Engineer: How does an antibody grip a largely helical surface that mixes greasy patches with charges of both signs? The target is cytochrome b-c1 complex subunit 7 from Aculeata: MFTVRKLAFELSGYNKYGVYTHDMIDYTDPVVREALRRLPKDMLDARNFRIIRAMQLNFLKTYLPREKWVTFEQDLEYRYLGQYIKEIEAERAEIQKFGCLNYSDTDWPADKPI

The starting Fv, numbered sequentially along each chain, is: VH: EVKLVESGGGLVKPGGSLKLSCAASGFSFMFSILSWVRQTPEKRLEWVVSIHFFGPAFYLDSVKGRFTVSRDNARNILYLQMTSLRSEDTAMYFCARVKYIGYNLYEVMDVWGAGTSVTVSS VL: DVLMTQTPLSLPVSLGDQASISCRSSQTLLDDDGDNYLDWFLQKPGQSPKLLIYKASNRYSGVPDRFSGSGSGTDFTLKISRVEAEDLGVYYCFQNYDLQQTFGGGTKLEIK

Structure prediction before any mutation:
Amino acid sequence: MFTVRKLAFELSGYNKYGVYTHDMIDYTDPVVREALRRLPKDMLDARNFRIIRAMQLNFLKTYLPREKWVTFEQDLEYRYLGQYIKEIEAERAEIQKFGCLNYSDTDWPADKPI
Amino acid sequence: EVKLVESGGGLVKPGGSLKLSCAASGFSFMFSILSWVRQTPEKRLEWVVSIHFFGPAFYLDSVKGRFTVSRDNARNILYLQMTSLRSEDTAMYFCARVKYIGYNLYEVMDVWGAGTSVTVSS
Amino acid sequence: DVLMTQTPLSLPVSLGDQASISCRSSQTLLDDDGDNYLDWFLQKPGQSPKLLIYKASNRYSGVPDRFSGSGSGTDFTLKISRVEAEDLGVYYCFQNYDLQQTFGGGTKLEIK
Repeated sequence: MFTVRKLAFELSGYNKYGVYTHDMIDYTDPVVREALRRLPKDMLDARNFRIIRAMQLNFLKTYLPREKWVTFEQDLEYRYLGQYIKEIEAERAEIQKFGCLNYSDTDWPADKPI
Repeated sequence: EVKLVESGGGLVKPGGSLKLSCAASGFSFMFSILSWVRQTPEKRLEWVVSIHFFGPAFYLDSVKGRFTVSRDNARNILYLQMTSLRSEDTAMYFCARVKYIGYNLYEVMDVWGAGTSVTVSS
Repeated sequence: DVLMTQTPLSLPVSLGDQASISCRSSQTLLDDDGDNYLDWFLQKPGQSPKLLIYKASNRYSGVPDRFSGSGSGTDFTLKISRVEAEDLGVYYCFQNYDLQQTFGGGTKLEIK
């Protein structure tokens, strides 16, 4: 089980560019955008650096030195958006439970189903 | 709005080639996993291939070596180059976006296109 | 490859009835973290498949609460507590536990 998912992770190629799985989540998802907004600035800056570096490496068709590759175990331990996503999903569920049938427009979609 | 539109299907003879396209919009295409899934005339669904941002791709064993997936991140288009086509490849071909759900990053095919039809017949 | 077997192949119902669809896998879909890599899809006539249930029991966004999934390991069930006309179509189970992802053969829910 870990072996199959570890193999899929290593075949994805993310690890050779030094990015974590949470760097690659679709940032246009409203929950993810809010999670990124809540992220401490230093973590957000580090994330943005890793993404820019990965794009440059991919354009140049090269990899980081092997000692800088992200391991499957390191990726599992650095799911840094997880706590924020969990909190935001709980907040949306609470708003839906206690909110109006007709939600208002906000940066936060308080009146829309998830 | 997340949207996927397939095109390029048609009638082809066995041994022939065909290239399918899937135009995507409304999401971060570059950072997404994308899949091709086909539905046979008998209504069986078969996953065909998935491709990650950086590749490589993961193929259904029966199409490996005959089908090549690729992506054009500048134009937001997913391609499926099919060669050495067989009658068994006759199907409706869908593209699908794979989304991570929850903090555990479970992968689901949450948005599908309407499909493009491929018929392999002599 | 993981073989996915659905029963029944066809399930005629009256509106308002409960419906129950079975899916069995040839190997366990339960990972070490307790997650079952089993999804359910509905394909309505003339449409592409739509996700209903992920991880065996979690309803996807926008799916009515009359749909419920259960089971673990190799045996899974999708239940519809009160069938409505919009629920008619073909239901597929799907596993992505293995690198070769596979669907069940489908169960057609139809009016009888």

Analyst: It must bury the nonpolar side chains while giving the charged ones partners. All structures and binding effects here are computed predictions that await experimental confirmation.

Engineer: The first round combines heavy-chain Phe31Lys and Pro56Val with light-chain Asp31Glu. On the target, Phe31 touches Met24, Tyr27, Ile51 and Met55, Pro56 meets Leu11 and Ser12, and Asp31 pairs with Arg5.

Analyst: The modelled interface deteriorates, and no reliable pose emerges. A charge in that greasy patch is a plausible cause, though no mutation is isolated.

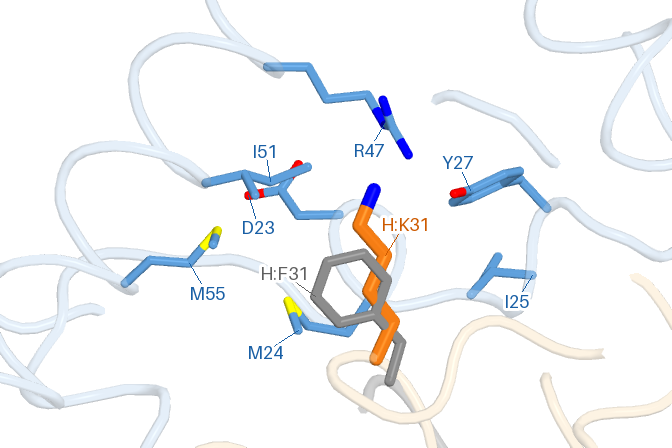
Heavy-chain Phe31Lys near target Met24, Tyr27, Ile51 and Met55, with the old side chain gray, the new orange and target residues blue. Here and below, any dashes link polar atoms that lie close in one sampled model; some don't hold up in repeat predictions, and the text doesn't count them.

Engineer: What about light-chain Tyr37Asp? The tyrosine lies against target Arg5.

Analyst: Predicted stability is about unchanged, so the starting design stays. Aspartate makes no lasting contact, suggesting that this ring is dispensable.

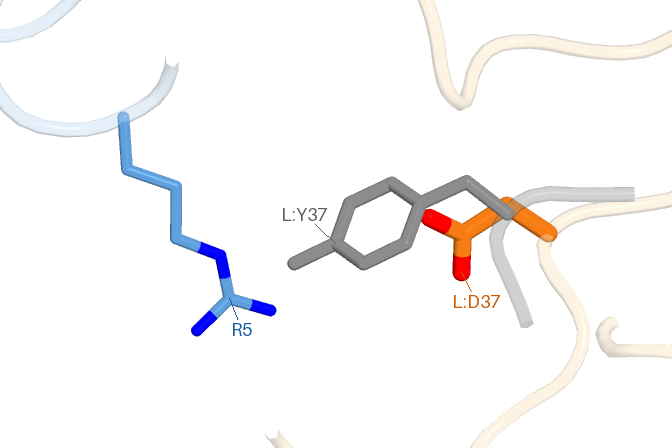
Light-chain Tyr37Asp beside target Arg5.

Engineer: Heavy-chain His52 rests on target Ser12. What does His52Asp do?

Analyst: It is predicted to destabilize the complex, leaving the pose uncertain. Perhaps a short carboxylate is costly to bury there.

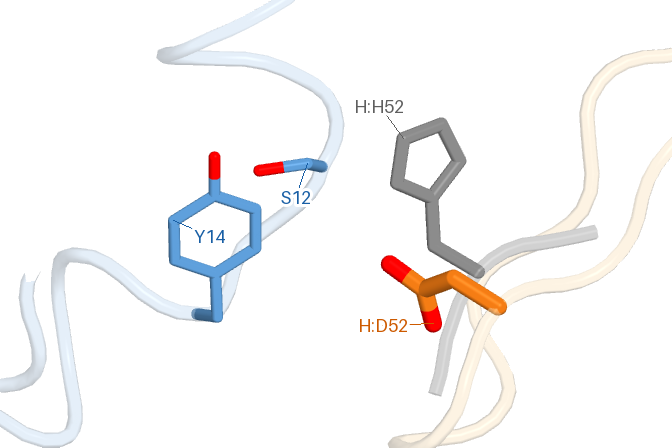
Heavy-chain His52Asp near target Ser12 and Tyr14.

Engineer: And heavy-chain His52Glu, Pro56Thr and Lys99Arg together? The old residues contact target Ser12, Leu11 with Ser12, and Asp29, respectively.

Analyst: The modelled interface improves, making this the working design. Glu52 still touches target Ser12, Thr56 hydrogen-bonds to that serine's backbone, and Arg99 forms salt bridges with target Asp26 and Asp29. The added polar links may help, but credit is shared.

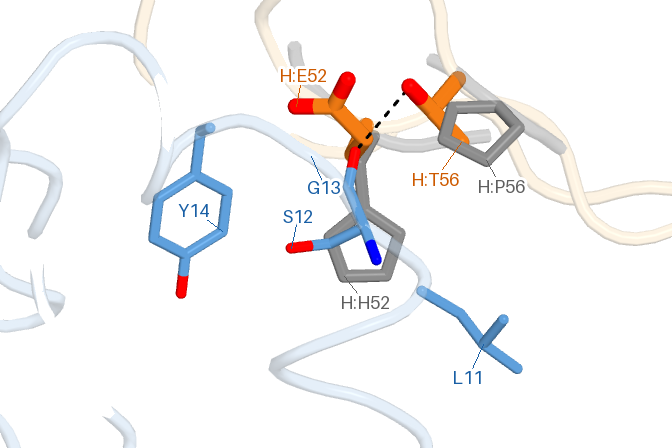
Heavy-chain Pro56Thr and His52Glu near target Leu11, Ser12 and Tyr14.

Engineer: Heavy-chain Asn104 has no steady target contact. Does Asn104Gln matter?

Analyst: It is predicted to stabilize the complex and is kept. Gln104 makes no steady contact either, so the effect may be indirect. Heavy-chain Glu52 and Phe54 gain target Tyr14 and Met55, respectively, and light-chain Leu99 gains target Leu7, while heavy-chain Arg99 loses target Asp26.

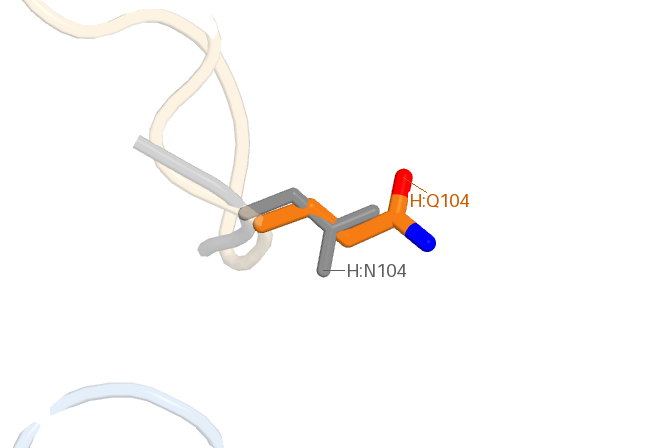
Heavy-chain Asn104Gln, with no target residue close enough to draw.

Engineer: Next is heavy-chain Arg99Tyr, where arginine pairs with target Asp29.

Analyst: The modelled interface deteriorates, so arginine stays. Tyrosine hydrogen-bonds to Asp29, but a neutral hydroxyl probably suits that acid less than a positive charge does.

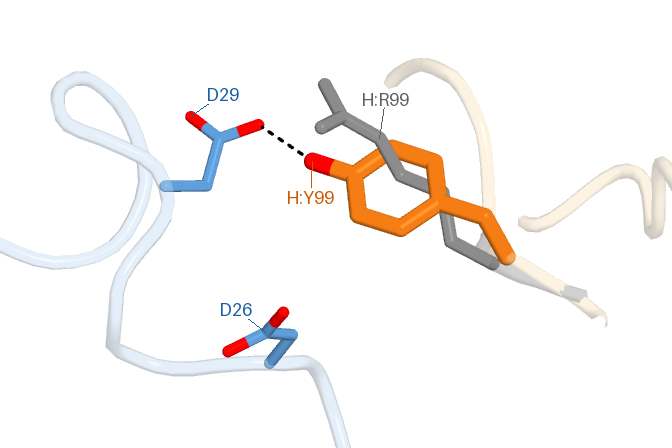
Heavy-chain Arg99Tyr near target Asp26 and Asp29.

Engineer: How about heavy-chain Tyr100Thr with Gly102Asn? Tyr100 covers target Thr21 and Ile25, while Gly102 grazes target Ile85 and Glu89.

Analyst: The pair is predicted to destabilize the complex and is dropped. Thr100 loses steady contact, and Asn102 only brushes Glu89. Losing the ring's packing may explain it, though neither is tested alone.

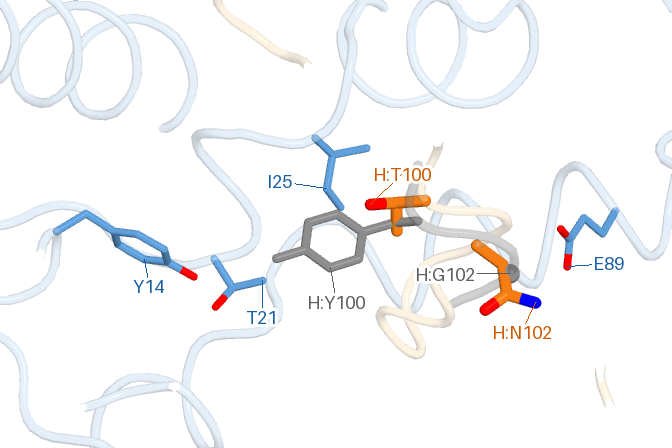
Heavy-chain Gly102Asn and Tyr100Thr near target Thr21, Ile25 and Glu89.

Engineer: What of light-chain Asp35Leu, where aspartate has no stable target partner?

Analyst: The modelled interface improves, and Leu35 joins the working design. It finds no partner itself, but light-chain Tyr97 now packs against target Val4 and makes a backbone hydrogen bond with target Arg5. Neighbouring loops may settle differently.

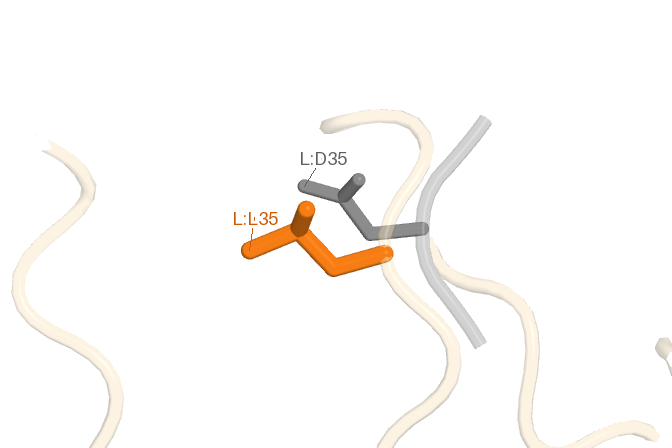
Light-chain Asp35Leu, with no target residue in drawing range.

Engineer: Heavy-chain Glu52 sits against target Ser12. What happens with Glu52Ser?

Analyst: Glutamate stays, because serine is predicted to destabilize the complex. Ser52 touches target Tyr14 instead, and heavy-chain Tyr103 loses target Gly82. Since aspartate also fares poorly, side-chain reach may matter here.

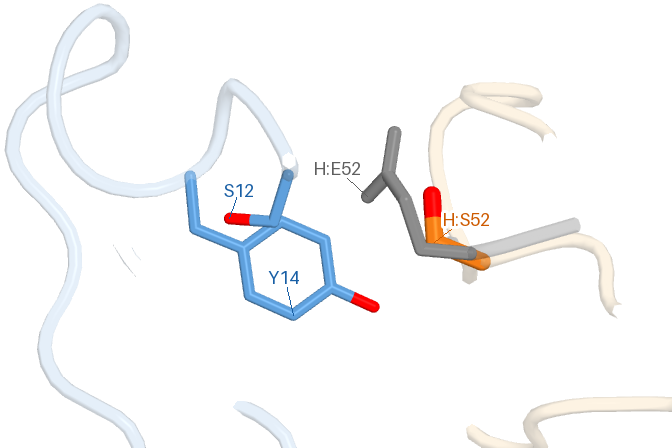
Heavy-chain Glu52Ser near target Ser12 and Tyr14.

Engineer: Consider heavy-chain Phe31Lys and Phe54Tyr with light-chain Asp33Leu. On the target, Phe31 contacts Met24, Asp26, Tyr27 and Ile51; Phe54 contacts Tyr14, Tyr17, Met24, Ala54, Met55 and Asn58; and Asp33 skims Phe2.

Analyst: The modelled interface deteriorates sharply, with no dependable pose, and the set is discarded. Both rounds containing Lys31 lose the pose, which casts suspicion on it without isolating it.

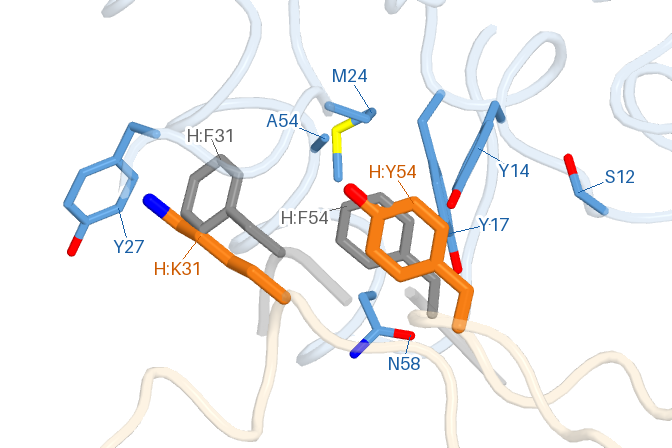
Heavy-chain Phe54Tyr and Phe31Lys near target Tyr14, Tyr17, Met24 and Tyr27.

Engineer: And heavy-chain Phe54Tyr with Phe58Ile? Phe54 occupies that same patch, and Phe58 lies on target Leu11 and Ser12.

Analyst: This is predicted to destabilize the complex, so both phenylalanines remain. Tyr54 keeps its target neighbours except Met55, while Ile58 loses steady contact. Either the added hydroxyl or the missing ring could be responsible.

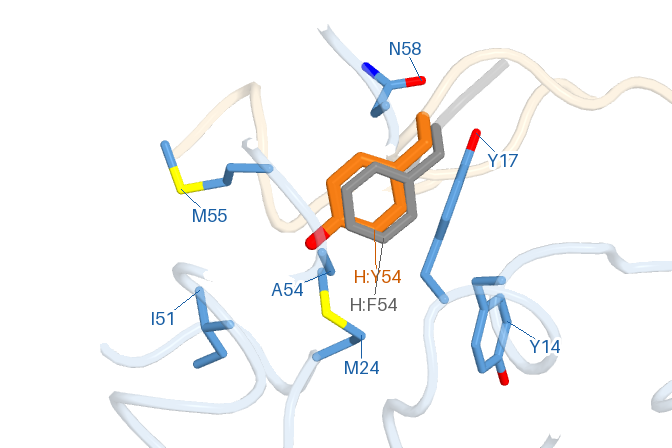
Heavy-chain Phe54Tyr among target Tyr14, Tyr17, Met24, Ala54, Met55 and Asn58.

Engineer: Light-chain Asp32 touches target Met1 and Phe2. How does Asp32Pro fare?

Analyst: The modelled interface holds roughly level, and the working design stands. Proline only grazes those residues, so this contact probably contributes little.

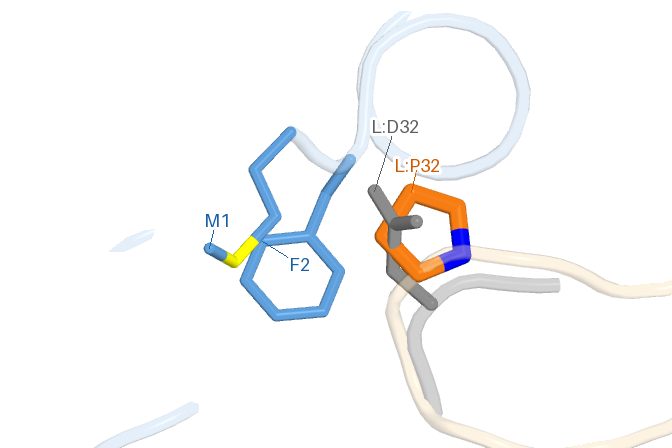
Light-chain Asp32Pro near target Met1 and Phe2.

Engineer: Now take heavy-chain Leu105Ile with light-chain Asp32His and Tyr37Asn. On the target, Leu105 meets His22 and Ile25, Asp32 meets Met1 and Phe2, and Tyr37 meets Arg5.

Analyst: The modelled interface deteriorates, and none is kept. Ile105 retains both contacts, His32 touches Phe2 and hydrogen-bonds to Arg5, and Asn37 disengages. Light-chain Asp33 gains a salt bridge to Arg5, but light-chain Tyr97 releases target Val4 and Arg5, which may outweigh the gains.

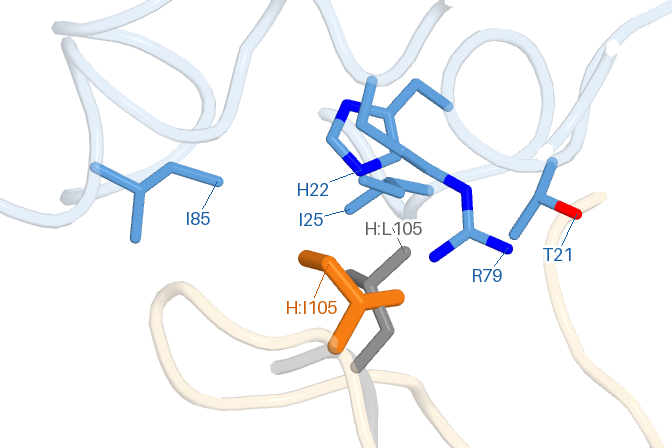
Heavy-chain Leu105Ile near target Thr21, His22, Ile25 and Arg79.

Engineer: What about heavy-chain Tyr100Glu with light-chain Tyr37Gln? These rings contact target Thr21 and Ile25, and target Arg5, respectively.

Analyst: They are predicted to destabilize the complex severely, so both tyrosines stay. Glu100 pairs with Arg5, Gln37 makes no lasting contact, and light-chain Tyr97 again loses target Val4 and Arg5. A new salt bridge apparently cannot make up for the lost contacts.

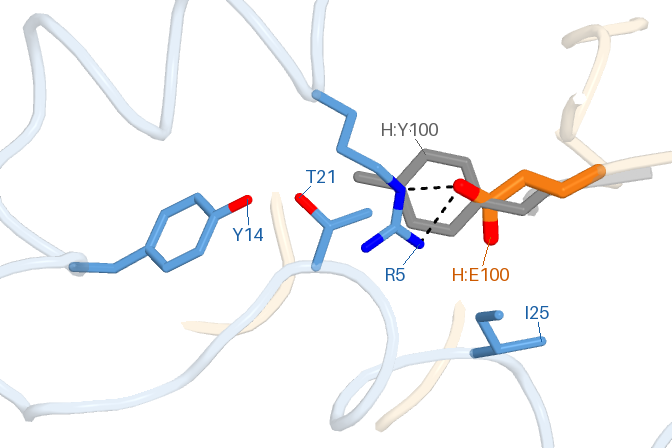
Heavy-chain Tyr100Glu with target Arg5, Tyr14, Thr21 and Ile25.

Engineer: Then there is heavy-chain Leu105Gly with light-chain Gln101Glu. Leu105 rests on target His22 and Ile25, while Gln101 has no steady contact.

Analyst: The modelled interface improves, and both are carried forward. Neither new residue holds the target, though heavy-chain Met30 and Phe31 gain target Met55. Glycine might let the loop relax, but the contacts do not really explain this result.

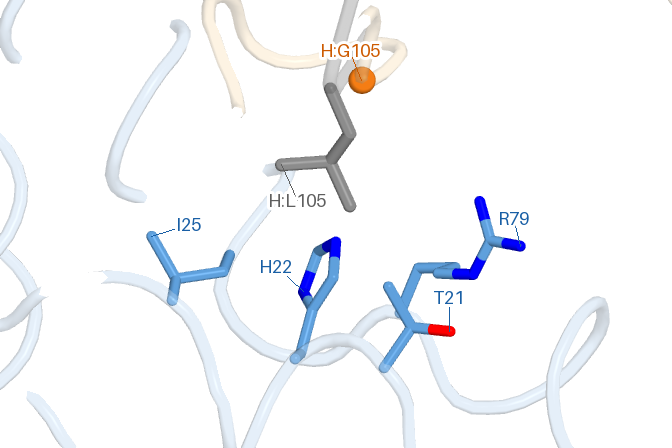
Heavy-chain Leu105Gly near target Thr21, His22, Ile25 and Arg79.

Engineer: And heavy-chain Phe53Trp and Arg99Lys with light-chain Asn96Asp? On the target, Phe53 contacts Tyr14 and Met24, Arg99 pairs with Asp29, and Asn96 brushes Arg5.

Analyst: The combination is predicted to stabilize the complex and becomes the working design. Trp53 keeps the packing and hydrogen-bonds to the Met24 backbone, presumably through its ring NH. Lys99 preserves the salt bridge, Asp96 makes a backbone hydrogen bond with Arg5, and heavy-chain Phe54 gains target Val19. Any of these could contribute.

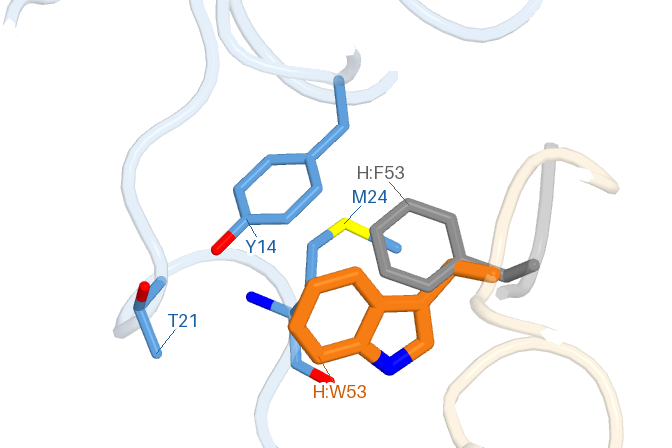
Heavy-chain Phe53Trp near target Tyr14, Thr21 and Met24.

Engineer: Which design is best overall?

Analyst: That one, with a confident modelled interface predicted to be far better than the start. It carries heavy-chain His52Glu, Phe53Trp, Pro56Thr, Asn104Gln and Leu105Gly, plus light-chain Asp35Leu, Asn96Asp and Gln101Glu: VH: EVKLVESGGGLVKPGGSLKLSCAASGFSFMFSILSWVRQTPEKRLEWVVSIEWFGTAFYLDSVKGRFTVSRDNARNILYLQMTSLRSEDTAMYFCARVKYIGYQGYEVMDVWGAGTSVTVSS VL: DVLMTQTPLSLPVSLGDQASISCRSSQTLLDDDGLNYLDWFLQKPGQSPKLLIYKASNRYSGVPDRFSGSGSGTDFTLKISRVEAEDLGVYYCFQDYDLQETFGGGTKLEIK

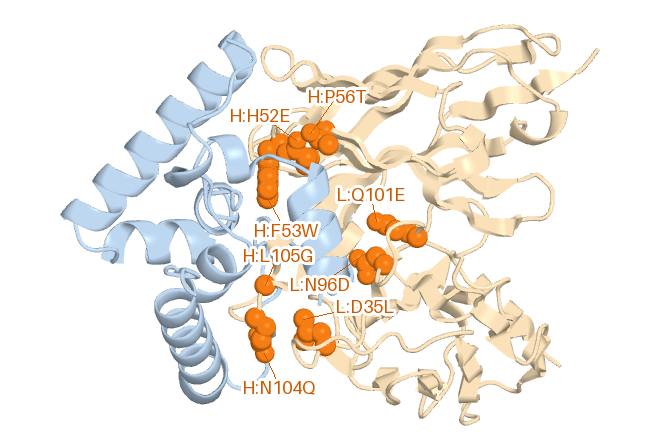
The final complex, with the target pale blue, the binder pale orange and side chains that differ from the start as orange spheres.

Engineer: So what does this target want from a binder?

Analyst: The predictions favor an aromatic heavy-chain core: Phe31, Trp53 and Phe54 around target Met24, Phe58 on target Leu11, Tyr100 on target Thr21 and Ile25, and Tyr103 on target Ile85. Around it, they favor heavy-chain Glu52 over serine, hydrogen bonding from heavy-chain Thr56 to target Ser12, and lysine or arginine at heavy-chain 99 for target Asp29. Light-chain Asp31, Asp96 and Tyr97 hold target Arg5, while light-chain 32 and 37 each tolerate a single substitution.

They disfavor short side chains at heavy-chain 52, losing the positive charge at heavy-chain 99, and trading core rings for charged or smaller residues, although that last lesson rests on combined mutations.